The target is a DUF3006 domain-containing protein from Oceanobacillus iheyensis: MKGIIDRFEKDFAVILVEEQQKEYVLQKSNLPTGCTINSVVQIDERNGQLHVTLDYQQKKQLQDKATALRKALLNKKNPSKLKRKK

The starting binder is a nanobody of 124 residues: QVQLVESGGGLVQAGGSLKVSCAASGRTFSSLSMAWFRQAPGKEREFVSGINSSGSTEYADSVKGRFTISRDNTKNTVSLQMDSLKPEDTAVYYCAATERYLVRLSPAELYDYWGQGTQVTVSS

The site consists mainly of target strands. The binder's CDR3 pairs its backbone with target E23 and V25 and reaches E9, F12, Y24 and L50 with its side chains, while CDR1 meets target K22 and CDR2 meets target E45. Numbering is sequential along each chain and follows no antibody scheme. All structures and binding effects described here are computed predictions, not experimental findings.

## Candidate 1: L102Y

The starting design is the first baseline, and its CDR3 residue L102 rests against target V25. The L102Y substitution is predicted to reduce affinity sharply. No reliable pose emerges, so it is only an inference that the larger, rigid ring fits poorly beside the valine. Leucine stays.

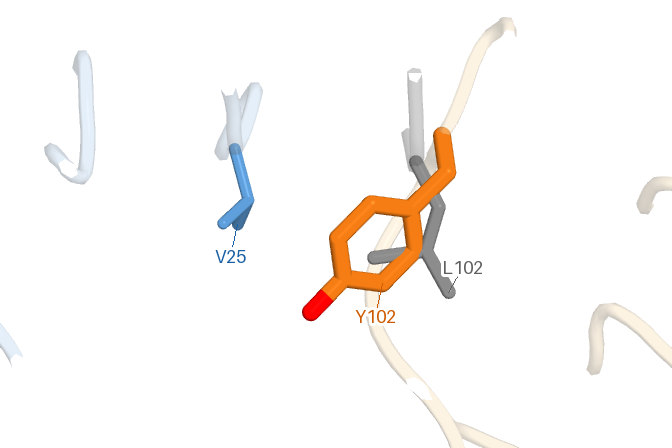
L102Y beside target V25, with the old side chain in gray, the new one in orange and the target in blue. The close-ups each come from a single predicted structure, whose polar contacts are dashed; the description keeps to bonds found in a majority of the models.

## Candidate 2: R100L

In CDR3, R100 forms a salt bridge with target E9 and lies along E23 and V25, close to the like charge of target R7. Introduced into the baseline, R100L produces a large loss in predicted binding, and the binder cannot be placed with confidence. Leucine offers nonpolar surface but no charge, which suggests that pairing with E9 outweighs any repulsion from R7.

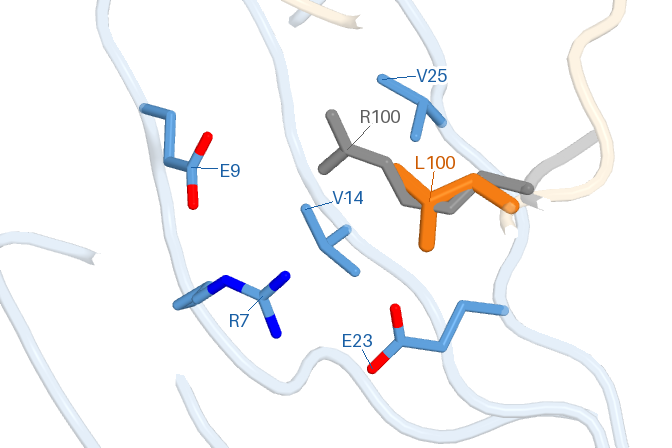
R100L among target R7, E9, V14, E23 and V25.

## Candidate 3: L110V

L110, later in CDR3, touches target F12 and V25. Taken on its own, L110V appears to disfavor binding in the model. Valine keeps the contact with F12 but loses V25, probably because it is too short to span this hydrophobic patch.

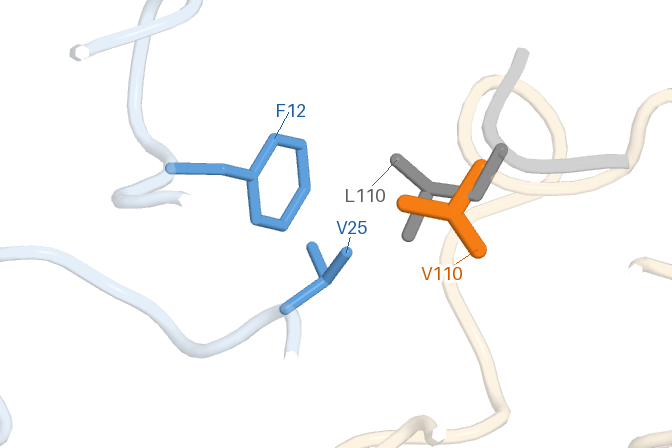
L110V with target F12 and V25.

## Candidate 4: L110A

The same leucine, still bridging target F12 and V25 in the baseline, now becomes alanine. The L110A substitution greatly reduces predicted affinity and leaves the pose uncertain. The penalty grows from valine to alanine, consistent with a need for nonpolar reach at this position.

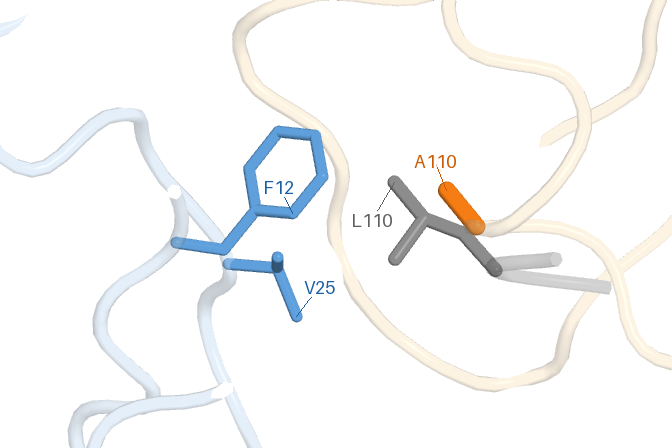
L110A with target F12 and V25.

## Candidate 5: R100V

Valine replaces the arginine that pairs with target E9 and covers E23 and V25. Introduced into the baseline, R100V produces a severe loss in computed binding. No dependable pose is found, but a short, neutral side chain presumably supplies neither the salt bridge nor arginine's extended packing. The starting design remains the baseline.

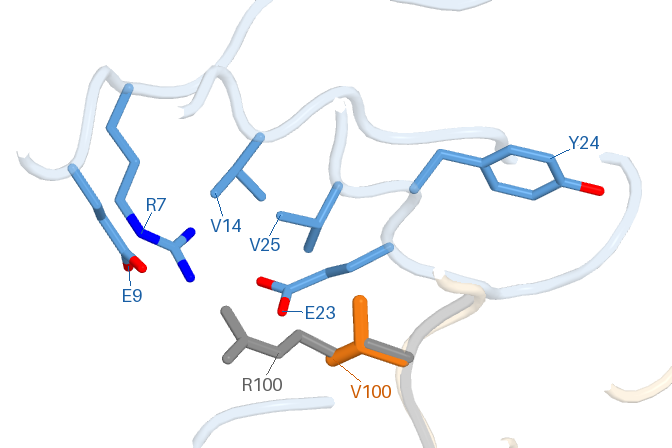
R100V laid onto the earlier design's pose, near target R7, E9, E23 and V25.

## Candidate 6: Y101F

Y101 of CDR3 makes backbone hydrogen bonds with target E23 and V25. Its side chain lies against target K22, Y24 and L50 and hydrogen-bonds to E45. Taken on its own, Y101F is predicted to favor binding, and it enters the baseline.

Phenylalanine preserves the backbone pairing and settles against target Y24, E45, G48 and L50. A hydroxyl must shed water to enter an interface, and its bond to E45 may not repay that cost.

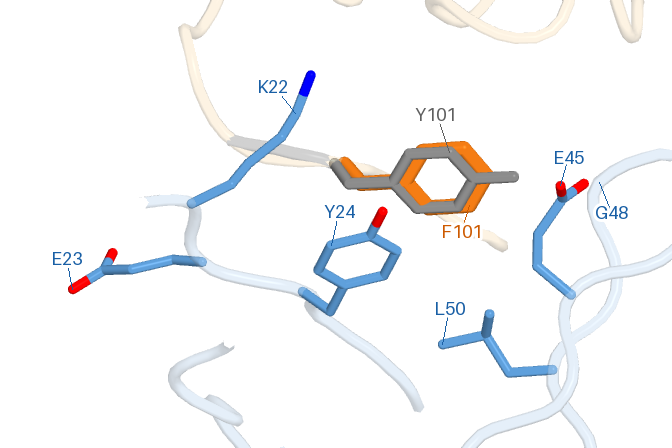
Y101F among target K22, E23, Y24, E45, G48 and L50.

## Candidate 7: F101N

The new ring, seated against target Y24, E45, G48 and L50, is exchanged for a small amide. The F101N substitution strongly reduces modelled affinity.

The pose shifts, and N101 retains only its contact with target Y24 and its backbone bond to V25. Binder S54 and V103 find target Y24, and binder R104 finds L50, but binder S31, R100 and P107 lose contacts with target K22, E23 and F12, respectively. An aromatic ring here seems to position the wider interface, and F101 is kept.

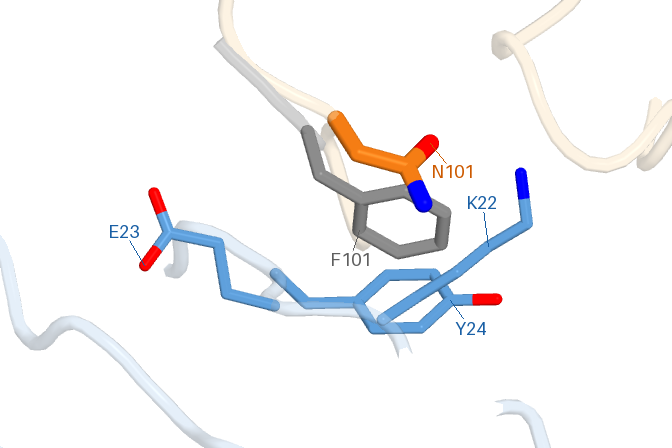
F101N with target K22, E23 and Y24, the old binder laid onto the new pose.

## Candidate 8: S56L

In the baseline, S56 of CDR2 hydrogen-bonds to the backbone of target N47. Introduced here, S56L produces a gain in predicted binding and is carried forward with Y101F. Leucine lies across target G48 and Q49, while binder V103 loses its backbone bond to target V25. The newly buried surface is probably worth more than a polar contact for which water competes.

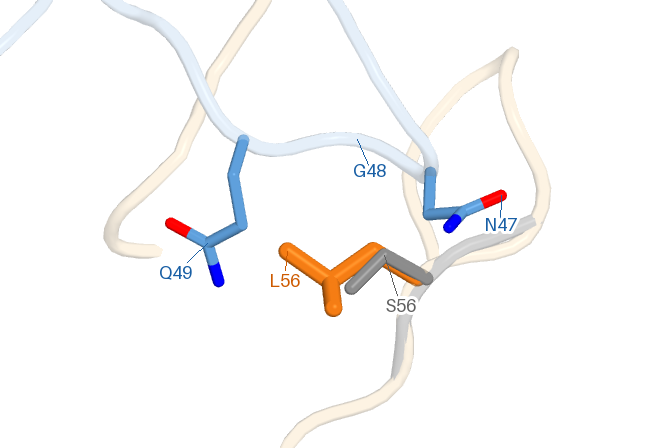
S56L with target N47, G48 and Q49, the old binder laid onto the new pose.

## Candidate 9: D112E

D112 of CDR3 forms a salt bridge with target K77 in the starting design but has no stable partner in the current baseline. Taken on its own, D112E appears binding-neutral in the model. Glutamate finds no lasting contact either, so lengthening the acid seems to matter little. Aspartate is retained.

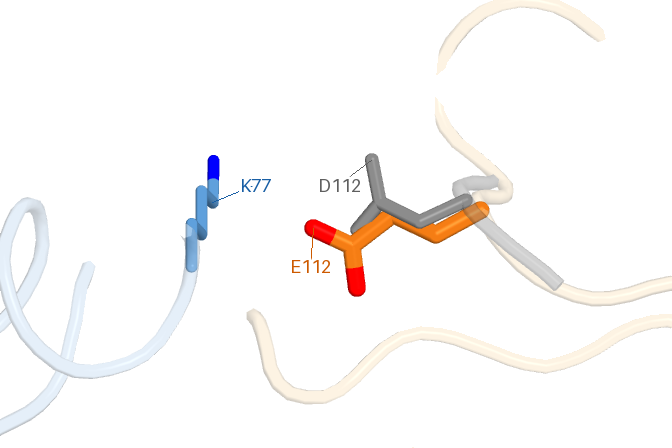
D112E with target K77.

## Candidate 10: S53Y

S53 in CDR2 only grazes target K22. The S53Y substitution reduces predicted affinity and is not adopted. Tyrosine makes no persistent contact with the target, although binder E99 gains a backbone hydrogen bond to K22. The ring may add bulk without complementing the lysine, but the contacts do not clearly explain the loss.

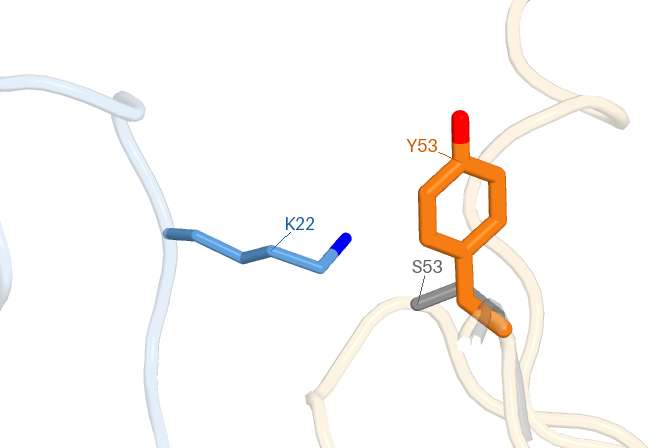
S53Y with target K22.

## Candidate 11: V103I

V103 of CDR3 sits against target L50. Introduced into the baseline, V103I produces a large loss in computed binding. Isoleucine touches target Q49 as well as L50, and binder L110 regains a contact with target V25 that has lapsed in the baseline. These additions do not account for the result; one possibility is that the extra carbon crowds a close fit.

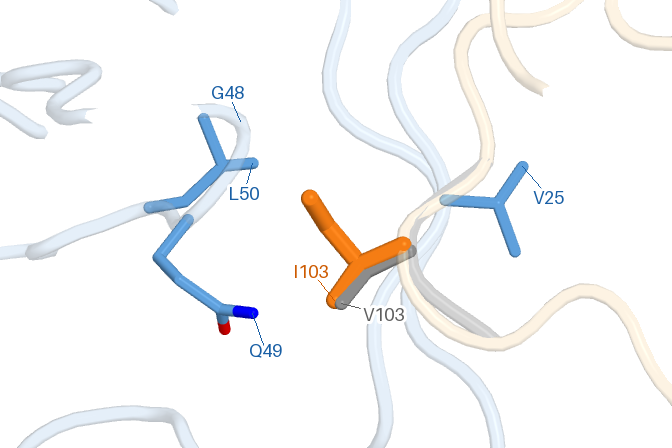
V103I among target V25, G48, Q49 and L50.

## Candidate 12: R27K

Binder R27 lies in CDR1 and has no regular contact with the target. Taken on its own, R27K is predicted to be binding-neutral. Lysine is equally unengaged and carries the same charge, which probably leaves the interface undisturbed. The baseline is unchanged.

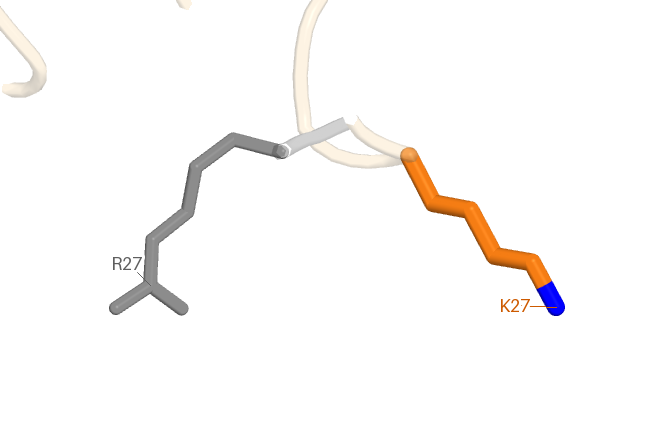
R27K, the old binder laid onto the new pose, with no target residue close enough to draw.

## Candidate 13: R100Q

Binder R100 still pairs with target E9 and lies over E23 and V25, near R7. The R100Q substitution markedly reduces expected affinity, and no trustworthy pose results. Glutamine can donate hydrogen bonds, yet it fares as leucine and valine do. Polarity alone apparently cannot replace arginine's charge and length.

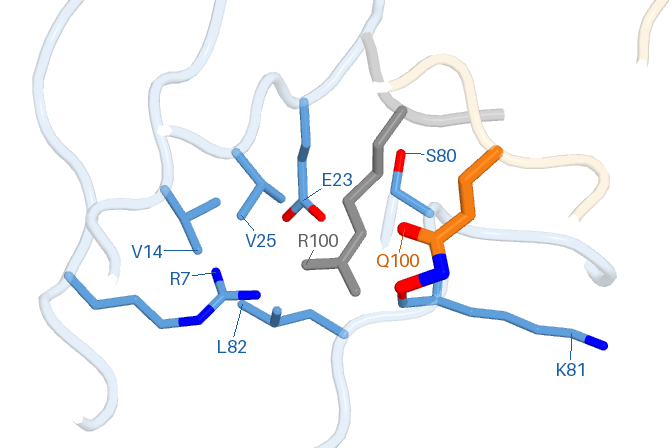
R100Q with target R7, V14, E23, V25 and S80 to L82.

## Candidate 14: R100G

This mutation removes the side chain that reaches target E9, E23 and V25. Introduced into the baseline, R100G produces a heavy loss in predicted binding, with no well-defined placement of the binder. The missing salt bridge and packing are again the likely causes, and glycine may also loosen CDR3.

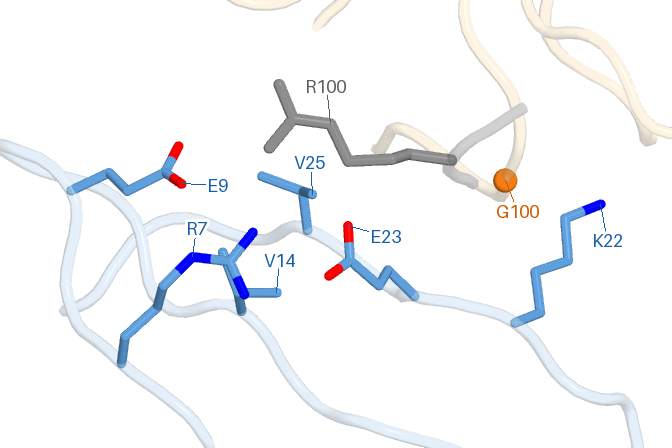
R100G laid onto the earlier design's pose, near target R7, E9, E23 and V25.

## Candidate 15: N52S

N52 in CDR2 makes only marginal contact with target G48. Taken on its own, N52S appears to disfavor binding strongly in the model.

Serine has no consistent target partner. Binder S54 loses its hydrogen bond to target E45, and binder F101 parts from E45 and G48. Contacts gained by binder V103 with target V25 and L26, and by binder L110 with V25, evidently do not compensate. N52 may hold its neighbors in place, and it is retained.

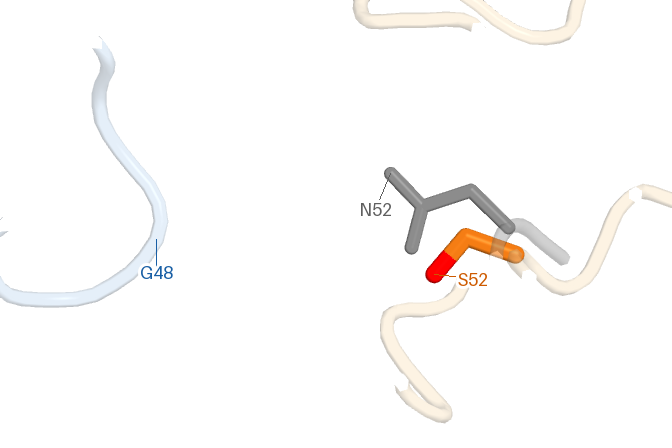
N52S with target G48.

## Candidate 16: S53E

Binder S53, in light contact with target K22, now becomes glutamate. The S53E substitution enhances predicted affinity and joins S56L and Y101F in the baseline. E53 forms a salt bridge with K22. Neither serine nor tyrosine offers a negative charge, so electrostatic complementarity is the likely source of the gain.

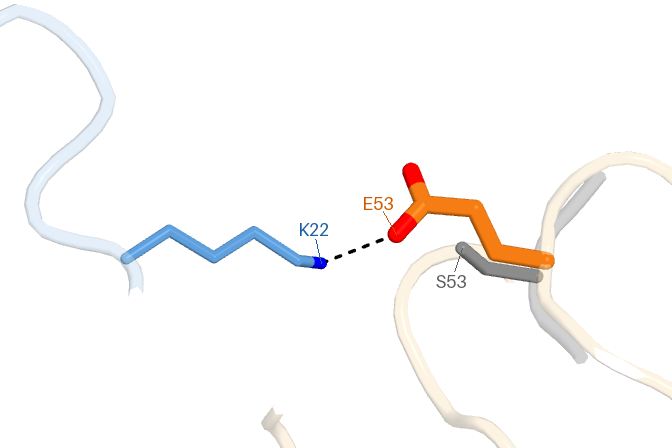
S53E with target K22.

## Candidate 17: E99R

E99 of CDR3 just brushes target K22. Introduced into the baseline, E99R produces essentially no net change in computed binding and is not kept. R99 makes a backbone hydrogen bond to K22. Tolerance of a charge reversal suggests that this side chain contributes little to recognition.

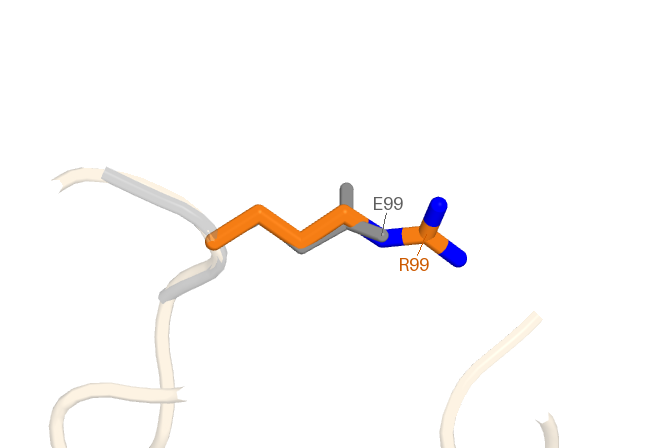
E99R, with no target residue close enough to draw.

## Candidate 18: E99L

The same glutamate, at the fringe of target K22, is replaced by leucine. Taken on its own, E99L appears binding-neutral in the prediction, so E99 stays. L99 also makes the backbone hydrogen bond to K22. Acidic, basic and nonpolar residues perform alike here, probably because none of their side chains engages the target closely.

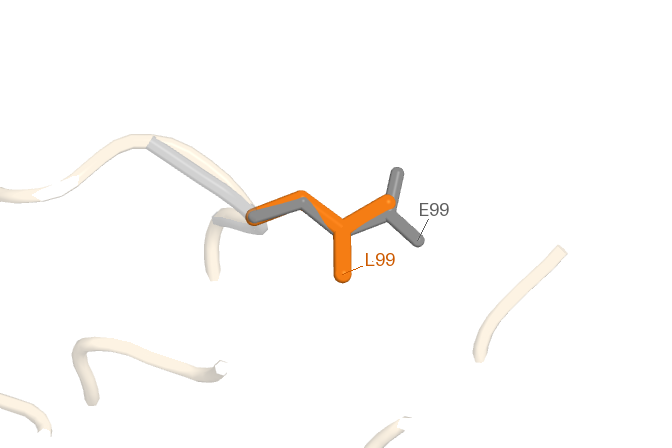
E99L, with no target residue near enough to be shown.

## The resulting design

The best design is candidate 16, which combines S53E, S56L and Y101F. It is predicted to bind far better than the starting nanobody, and its interface is modelled with confidence.

Its sequence is: QVQLVESGGGLVQAGGSLKVSCAASGRTFSSLSMAWFRQAPGKEREFVSGINESGLTEYADSVKGRFTISRDNTKNTVSLQMDSLKPEDTAVYYCAATERFLVRLSPAELYDYWGQGTQVTVSS

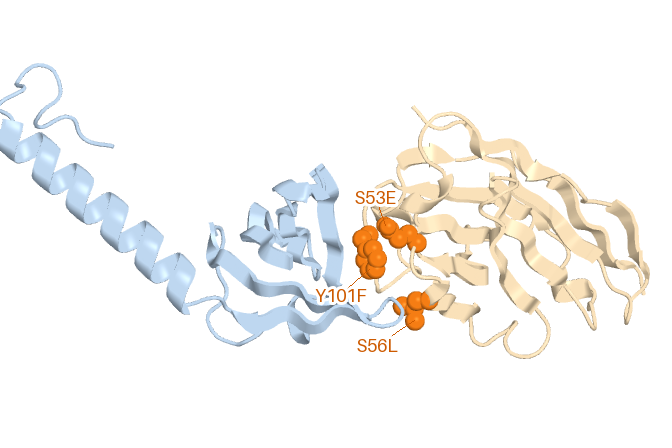
The whole final complex, with the target in pale blue, the binder in pale orange and the side chains from S53E, S56L and Y101F as orange spheres.

## What the target wants

The predictions favor a CDR3 that pairs its backbone with target E23 and V25 and fits closely around that strand. Binder position 100 calls for arginine, which in the final design forms salt bridges with target E9 and E23. Position 101 calls for an aromatic ring against target Y24 and L50, with phenylalanine preferred to tyrosine. Leucine suits position 102 against target V25 and position 110 against F12, while valine suits 103 against L50.

In CDR2, the favored residues are glutamate at 53, facing target K22, and leucine at 56, covering target G48 and Q49. Binder N52, which hydrogen-bonds to the G48 backbone in the final design, is worth preserving and seems to support the bond from binder S54 to target E45.

The models disfavor neutral replacements for R100, a small polar residue at 101, shorter side chains at 52 or 110, added bulk at 102 or 103, and tyrosine at 53. Binder positions 27, 99 and 112 tolerate the mutations tried but offer no predicted gain.